Target, a DUF4406 domain-containing protein from Brachyspira (possibly one domain of it): MEKIKIYLSGAITGRENYEQEFYEARDKVADFMKSRNIDCEVIVPCDYDYLNKTGIWEEYLKNDIKLLLDSDCLIDIENESYESKGAMLEKRICLSLGIPKYASIKYNM

Starting minibinder, 83 residues: MSKEKRKILRKMAFSPSDDGFLIVPSDMAEHIEKNFTSEEIRIVGKLLDGKEPETDEELEEAKKKMLELLEELREERLKKEKQ

The two are predicted to dock like this:
């Protein structure tokens, strides 16, 4: 069974709780995939920030794009990401390369 | 992307969780969030749960059906609110 790589996209800049938002979404996506018997790897970009040895913003972006290009799809966590230049760039890349794009929408129980 | 992976990815769409979220194709998200209540999203998501489109054409038809059902529920709600 092939493993599906899922890149999580969302707003980061100016958000104090962005890590919690990403990890909460990761856990929900992983649980959903398990319930559907889909073997997956959920890629959270901030887990890879250690690869940026210079601290330069351009290097974060380049590394994130590499992670996205190695992924099978993108899920937008919808944390006001429509205001994020980075998240919008990632969606544009997906559109241009034919990478499937999804969004995670919250609803009250 | 392989045909097998594409089939698997189609299973992701329109699947609500018991934890209160729904995964949809990205192009639908803003419209859905702005125009429909959580209850409407939950009901339609549950009706479409388990649909497994075999082709891209079937996926597009499922997207249209989801929006159609959401609009029906919205119209019922708006009519009721006027009463």
């Amino acid at each position: 069974m092939e493993k599906i790589k899922i890149y999580l996209s969302g707003a980061i800049t100016g958000r104090e709780n962005y890590e919690q938002e990403f990890y909460e979404a990761r856990d929900k996506v992983a649980d959903f995939m398990k319930s559907r018997n889909i073997d997956c790897e959920v890629i959270v970009p901030c887990d890879y920030d250690y690869l940026n040895k210079t601290g330069i913003w351009e290097e974060y972006l380049k590394n994130d794009i590499k992670l996205l290009l190695d992924s099978d799809c993108l899920i937008d966590i919808e944390n006001e990401s429509y205001e994020s230049k980075g998240a919008m760039l990632e969606k544009r890349i997906c559109l241009s390369l034919g990478i499937p794009k999804y969004a995670s929408i919250k609803y009250n129980m | 992307m392989s045909k097998e992976k594409r089939k698997i990815l189609r299973k992701m769409a329109f699947s609500p969780s018991d934890d209160g979220f729904l995964i949809v194709p990205s192009d639908m998200a803003e419209h859905i969030e702005k125009n429909f209540t959580s209850e409407e999203i939950r009901i339609v998501g549950k009706l479409l749960d388990g649909k497994e489109p075999e082709t891209d054409e079937e996926l597009e038809e499922a997207k249209k059906k989801m929006l159609e059902l959401l609009e029906e529920l919205r119209e019922e709600r708006l009519k009721k609110e006027k009463q």

The site centres on the target's strand from Lys101 to Lys106, which pairs with the binder's second strand. The binder's first helix lies against target Ile4, Met33, Asp72, Cys73 and Tyr102, and its third helix against Tyr107. All structures and binding outcomes here are computed predictions, with nothing measured in an assay.

## Mutant 1

The interaction made by the M12L, L22S, S26A variant is predicted to lose strength against the running best, here the starting design. In the binder's first helix, Met12 touches target Met33, Cys73, Ile75 and Tyr102. The shorter leucine misses Cys73 and Ile75, a plausible cost. Binder Ser22 and Ala26 retain the backbone hydrogen bonds to target Ile105 and Lys101.

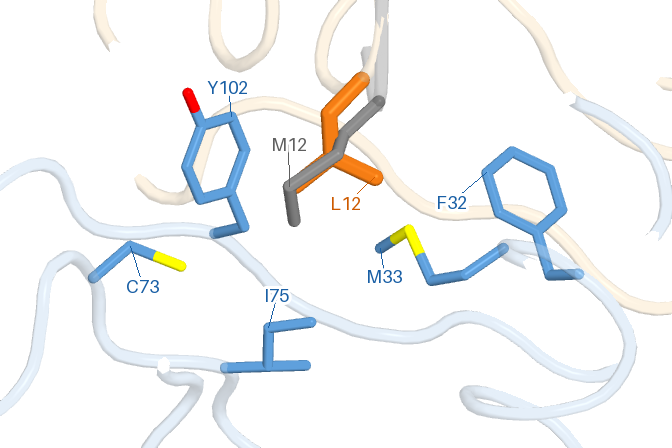
M12L near target Met33, Cys73, Ile75 and Tyr102, with the old side chain gray, the new one orange and target residues blue. In every panel, a dashed line is a polar contact in that particular model; the description keeps to bonds found in a majority of the models.

## Mutant 2

For L9F with F21W, the predicted binding outlook is negative. Phe9, in the binder's first helix, keeps leucine's contacts and adds target Ile4, Pro100 and Tyr102. On the second strand, Trp21 leaves target Phe32 and touches Ser104 and Lys106. The larger rings may fit less well despite their new contacts.

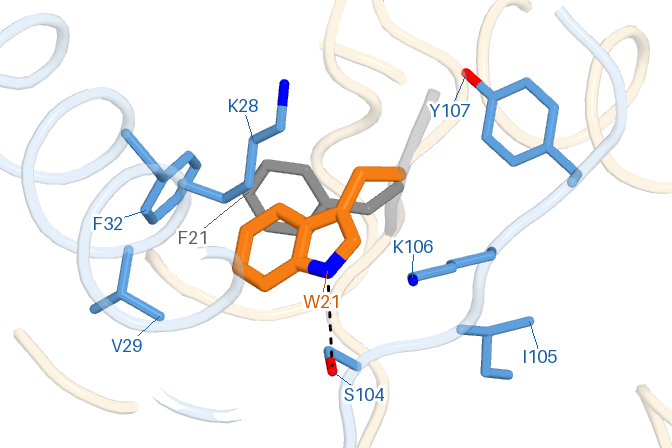
F21W among target Lys28, Phe32, Ser104 and Lys106.

## Mutant 3

The S15E, D19I, E33I variant is expected to bind less avidly than the running best. Glu15, on the binder's first strand, trades packing against target Phe32 for a salt bridge to Arg36. Ile19 in the loop and Ile33 in the second helix remove acids near target Asp31 and Glu78, respectively. These charge changes look helpful, so the contacts leave the loss unexplained.

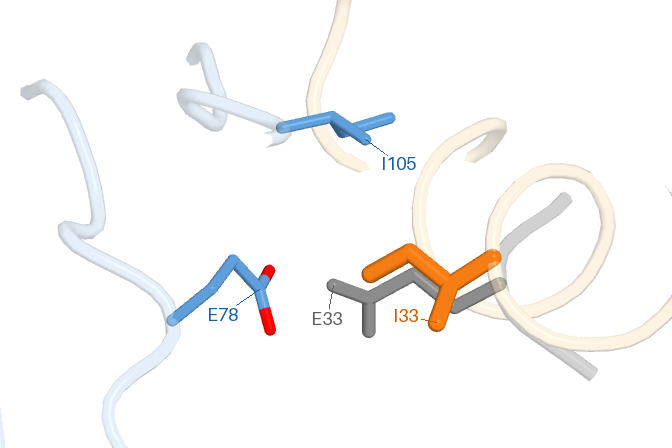
E33I beside target Glu78 and Ile105.

## Mutant 4

It would seem that S15A, P16S and E33L leave predicted affinity higher. On the binder's first strand, Ala15 stays against target Phe32, while Ser16 largely withdraws from Tyr107. Leu33 replaces an acid near target Glu78 with a nonpolar side chain touching Asn79 and Ile105, and binder Asp19 gains a salt bridge to target Lys28. Reduced repulsion may help, though mutant 3 also removes this acid. All three substitutions enter the running best.

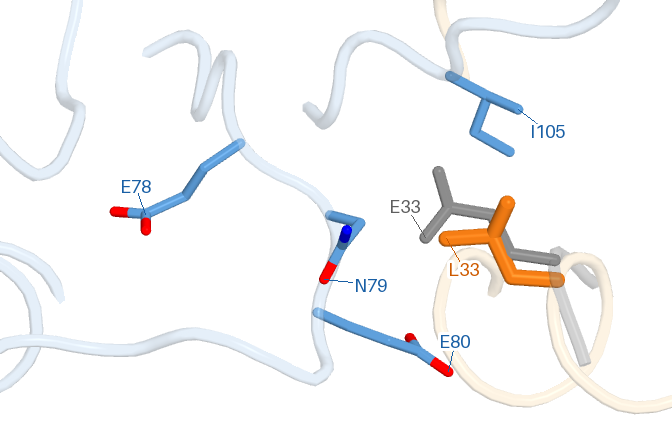
E33L near target Glu78, Asn79 and Ile105.

## Mutant 5

Carrying A29D, S38Y and I41V, the binder is predicted to attach far less firmly. Asp29, in its second helix, brings negative charge close to target Glu78. In its third helix, Tyr38 loses serine's hydrogen bond to the backbone of target Asn108, and the smaller Val41 only grazes Tyr107. Repulsion and looser packing could both contribute.

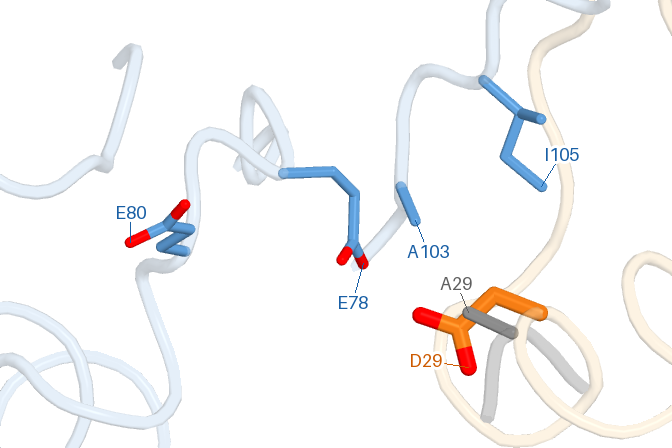
A29D near target Glu78, Ala103 and Ile105.

## Mutant 6

Following R10K, L22F and I23F, modelled binding is greatly reduced. Binder position 10 stays marginal to the interface. On the second strand, Phe22 adds packing against target Tyr107, while Phe23 leaves Tyr102 for Val29, Phe32, Ile75 and Ser104. The ring may be too bulky to sit well between the paired strands and the target's helix.

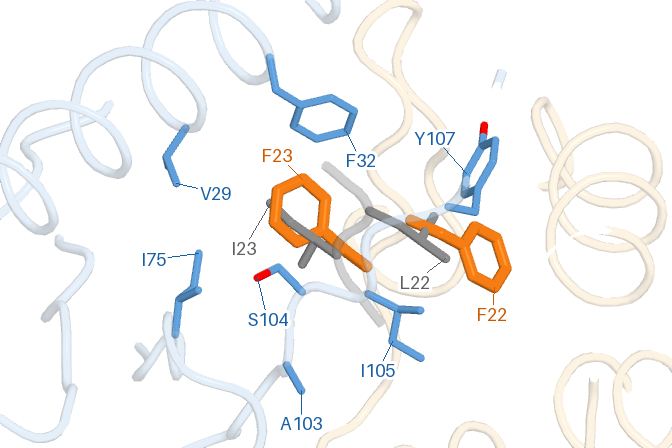
I23F and L22F with target Val29, Phe32, Ile75 and Tyr107.

## Mutant 7

The interaction made by the K3E, D27E, E52N variant gains predicted strength over the running best. Binder positions 3 and 27, both helical, have no stable target contact before or after. In a loop, Asn52 replaces glutamate's salt bridge to target Arg36 with a hydrogen bond, and binder Met1 picks up target Asp72. These small changes offer no clear explanation. All three substitutions are carried forward.

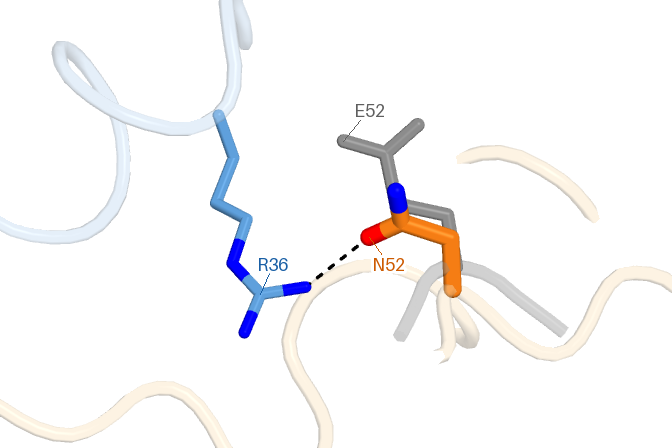
E52N beside target Arg36.

## Mutant 8

For K11P, M12H and L33I, the computed binding outlook is strongly negative. Pro11 touches target Tyr102 but loses lysine's backbone hydrogen bond to Arg36, and proline may distort the binder's first helix. The more polar His12 holds none of methionine's contacts, probably a serious loss. Binder Ile33 still meets target Ile105.

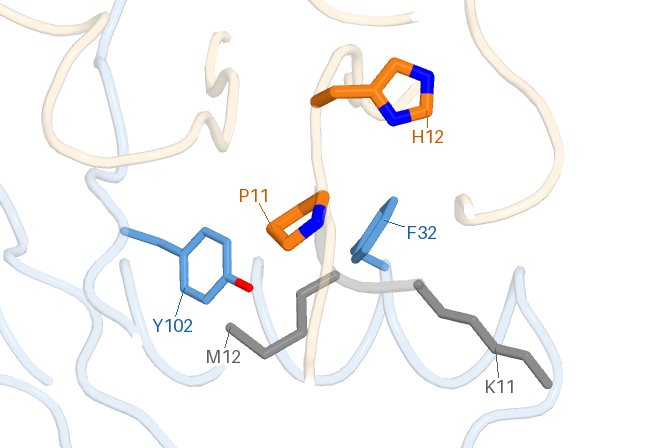
M12H and K11P near target Phe32 and Tyr102, with the old binder laid onto the new pose.

## Mutant 9

The S17I, G20Y, I23M variant is predicted to bind less avidly than the running best. Ile17, on the binder's first strand, gains target Lys28 but loses a backbone hydrogen bond to Tyr107. On the second strand, Tyr20 keeps glycine's backbone pairing without adding packing, and Met23 exchanges target Tyr102 for Ser104. Binder Asp18 replaces Asp19 in bridging to target Lys28, suggesting that the turn rearranges.

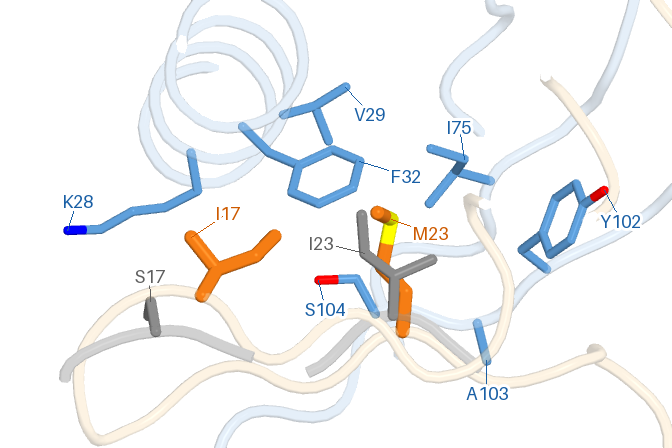
I23M and S17I near target Lys28, Phe32, Tyr102 and Ser104.

## Mutant 10

It would seem that F36Y and D49N leave predicted affinity about where it was. Both lie in binder loops. Neither ring at position 36 holds a target contact, while Asn49 turns a salt bridge to target Arg36 into a hydrogen bond. That charge pair appears dispensable, and the running best stands.

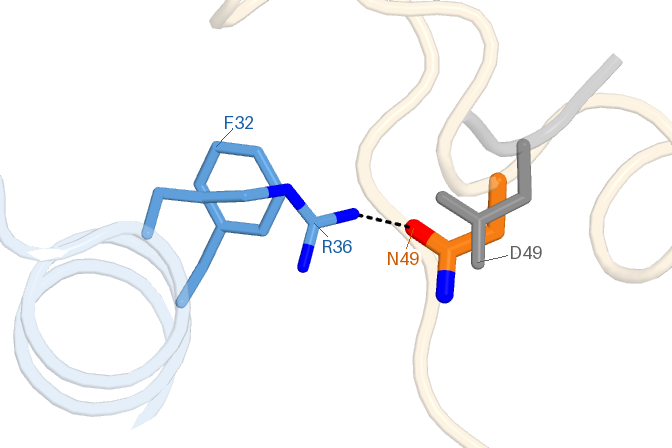
D49N near target Phe32 and Arg36.

## Mutant 11

Carrying I8P, L9R and I23Y, the binder is expected to attach less firmly. In its first helix, Pro8 gives up isoleucine's packing on target Ile4 and Ile38. Arg9 hydrogen-bonds to the backbone of target Leu69 and Ser71 but loses Cys73 and Tyr102. Binder Tyr23 also leaves target Tyr102, as phenylalanine does. The pose shifts, perhaps because the helix loses nonpolar anchors.

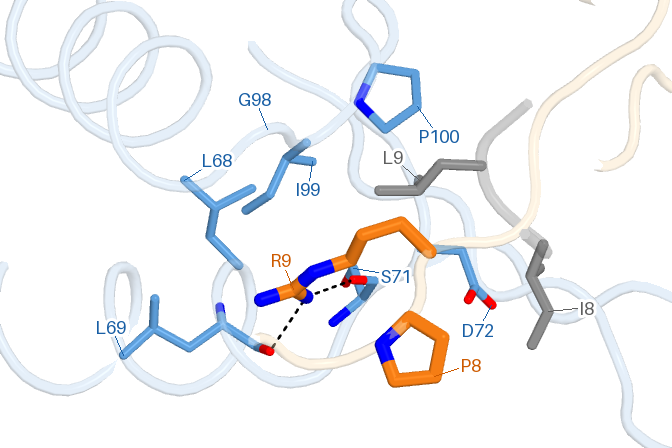
L9R and I8P near target Leu69, Ser71, Asp72 and Pro100, with the old binder laid onto the new pose.

## Mutant 12

Following K11S, A13Y and D49R, predicted binding is reduced. Ser11, in the binder's first helix, adds a hydrogen bond to target Arg36, and Tyr13 in the next loop packs against Tyr102, which alanine only brushes. Arg49 forfeits the salt bridge to target Arg36. Binder Leu9 and Met12 lose target Asp72 and Cys73, respectively, so the helix may be slightly unseated.

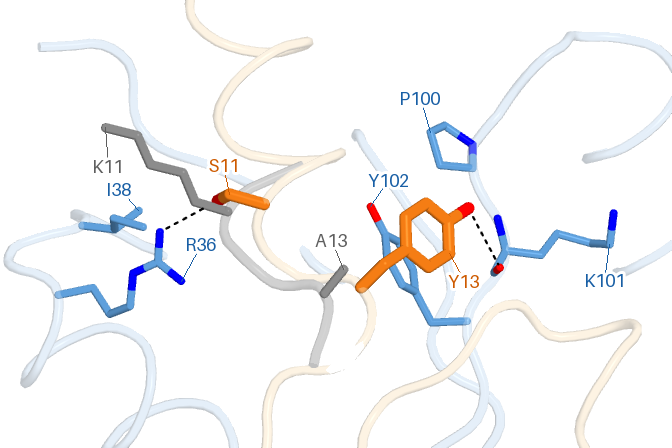
A13Y and K11S near target Arg36 and Tyr102.

## Mutant 13

The interaction made by the I23K, P25S, S26M variant loses a great deal of predicted strength. Lys23 abandons isoleucine's packing on target Phe32 and Tyr102. The backbone bond to target Lys101 passes from binder position 26 to Ser25, leaving Met26 almost out of contact. The pose moves and the strand pairing slips by one residue, perhaps to keep lysine's charge out of a nonpolar site.

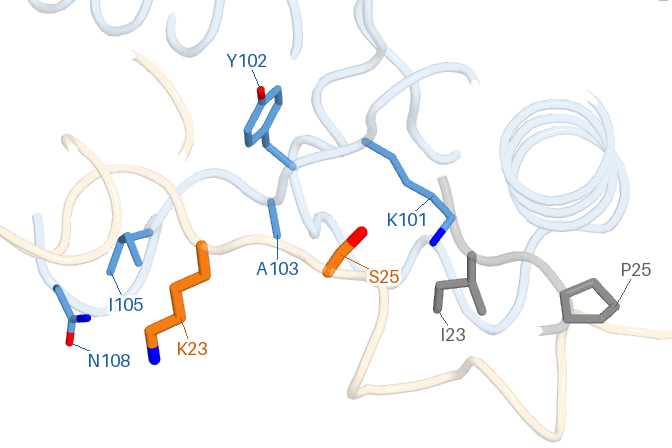
I23K and P25S along target Lys101, Tyr102, Ala103 and Ile105, with the old binder laid onto the new pose.

## Mutant 14

For I8F, P25R and S26P, the modelled binding outlook is strongly negative. Binder Phe8 keeps target Ile4 and Ile38 and adds Met1 and Met33. Arg25, ending the second strand, packs against target Tyr102. Pro26, opening the second helix, has no amide hydrogen to donate and loses the backbone bond to target Lys101, which may loosen the pairing.

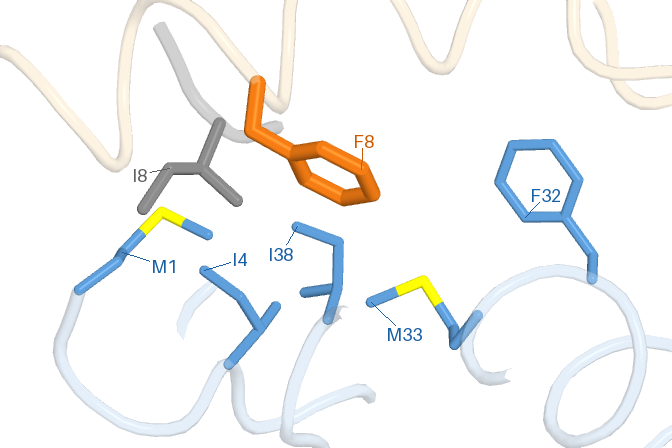
I8F among target Met1, Ile4, Met33 and Ile38.

## Mutant 15

The R42L, D49R, K64A variant is predicted to bind about as well as the running best, which stays in place. Leu42, in the binder's third helix, keeps target Tyr107 and adds Met109, while position 64 remains off the interface. Arg49 again loses the bridge to target Arg36, so that loss alone is unlikely to explain mutant 12.

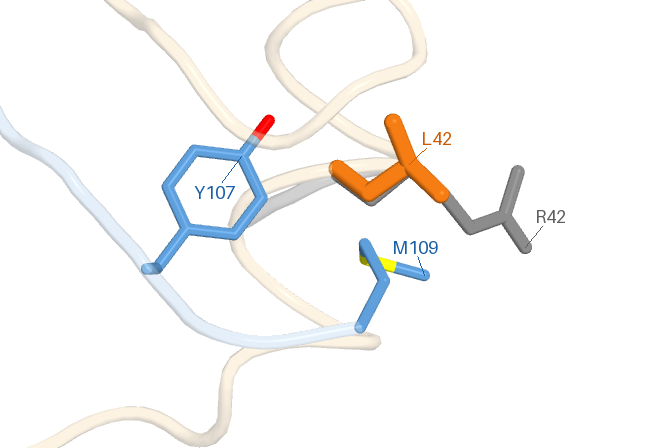
R42L beside target Tyr107 and Met109.

## Mutant 16

It would seem that S17L, F21P and A29E leave predicted affinity far lower. Binder Leu17 loses serine's contacts with target Phe32 and Tyr107. Pro21 retains target Lys28 and Phe32 but loses Glu24 and Lys106, and proline suits a paired strand poorly. In the shifted pose, binder Glu29 bridges to target Lys91 but lies near acidic Asp76. A disrupted strand is one plausible cause.

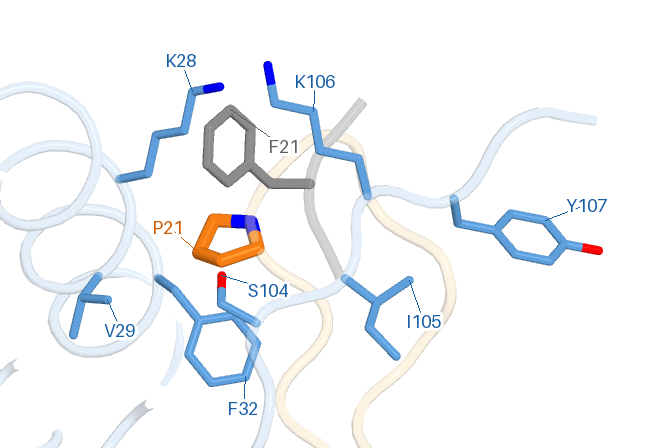
F21P near target Lys28, Phe32 and Lys106.

## Mutant 17

Carrying R10Y, M12I and R42V, the binder is predicted to attach less firmly. Tyr10, like arginine, only skims target Tyr102, and Val42 touches Tyr107 and Met109 as leucine does. Binder Ile12 misses target Cys73 and Ile75, repeating mutant 1. Methionine's long, flexible side chain appears better suited to reaching them.

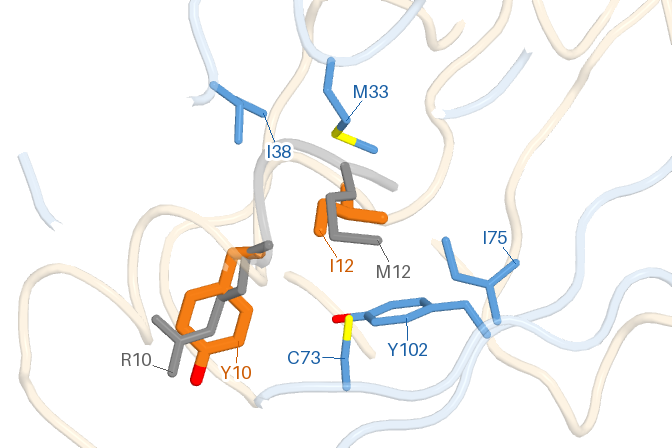
M12I and R10Y near target Met33, Cys73, Ile75 and Tyr102.

## Mutant 18

Following G20D, P25V and R42K, predicted binding is greatly reduced. No reliable pose emerges, so the new contacts are unknown. Binder Gly20 and Pro25 sit at opposite ends of the pairing strand, the glycine bonding to the backbone of target Tyr107, which binder Arg42 also touches. Replacing glycine and proline may disturb the strand's shape.

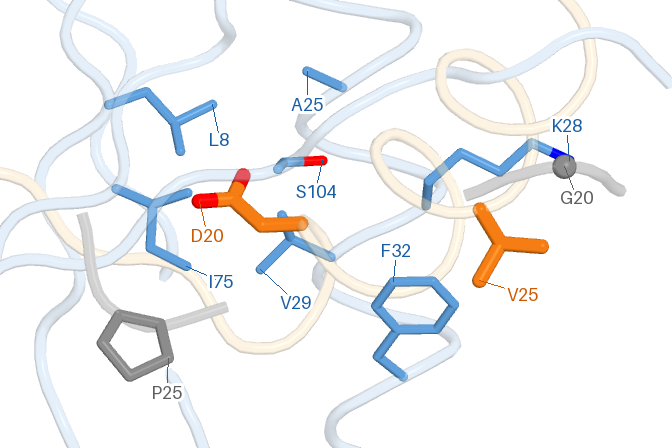
G20D and P25V, laid onto the earlier design's pose, with target Lys28, Val29, Phe32 and Ser104.

## Mutant 19

The interaction made by the K5R, F36Y variant gains predicted strength over the running best. In the binder's first helix, Arg5 keeps lysine's salt bridge to target Asp72. It trades the bridge to Glu2 and nearby packing for hydrogen bonds to the backbone of Glu2 and Lys3, which suit arginine's several donors. Binder Tyr36 again has no stable target contact, making K5R the likelier contributor, though it is never tested alone. Both substitutions are kept.

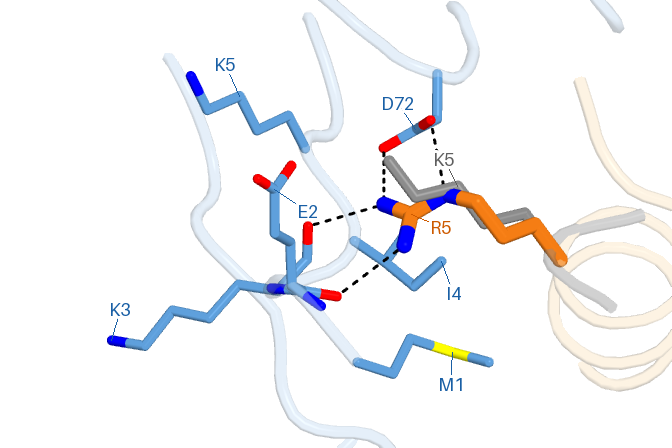
K5R near target Glu2, Lys3 and Asp72.

## What the target wants

The best design overall is mutant 19, predicted with a confident interface to bind far better than the start. It carries K3E, K5R, S15A, P16S, D27E, E33L, F36Y and E52N.

Final sequence: MSEERRKILRKMAFASSDDGFLIVPSEMAEHILKNYTSEEIRIVGKLLDGKNPETDEELEEAKKKMLELLEELREERLKKEKQ

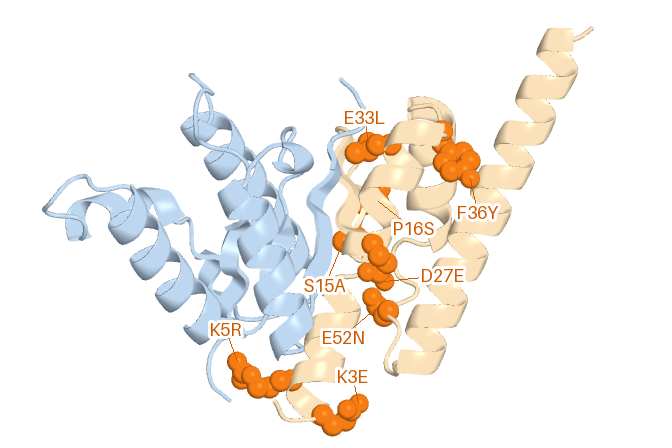
The final complex, with the target pale blue, the binder pale orange and side chains that differ from the start as orange spheres.

Since every mutant combines substitutions, preferences at single positions are inferences. The predictions favor intact backbone pairing from binder Gly20, Leu22, Val24 and Ser26 to target Tyr107, Ile105, Ala103 and Lys101, with Pro25 retained. Binder Phe21 and Ile23 supply nonpolar packing against target Phe32, and Ile23 also meets Tyr102.

In the binder's first helix, the predictions favor arginine at 5 for target Asp72 and the nearby backbone, aliphatic Ile8 and Leu9 against target Ile4, and the long Met12 reaching target Met33, Cys73 and Tyr102. Elsewhere they favor small, uncharged Ala29 near target Glu78, nonpolar Leu33 on Ile105, and Ser38 and Ile41 at Tyr107. Binder position 42 accepts leucine, and position 49 needs no salt bridge.

The predictions argue against new prolines in the first helix or along the paired segment, rings or charge at binder position 23, acids at 29, and shorter or polar side chains at 12.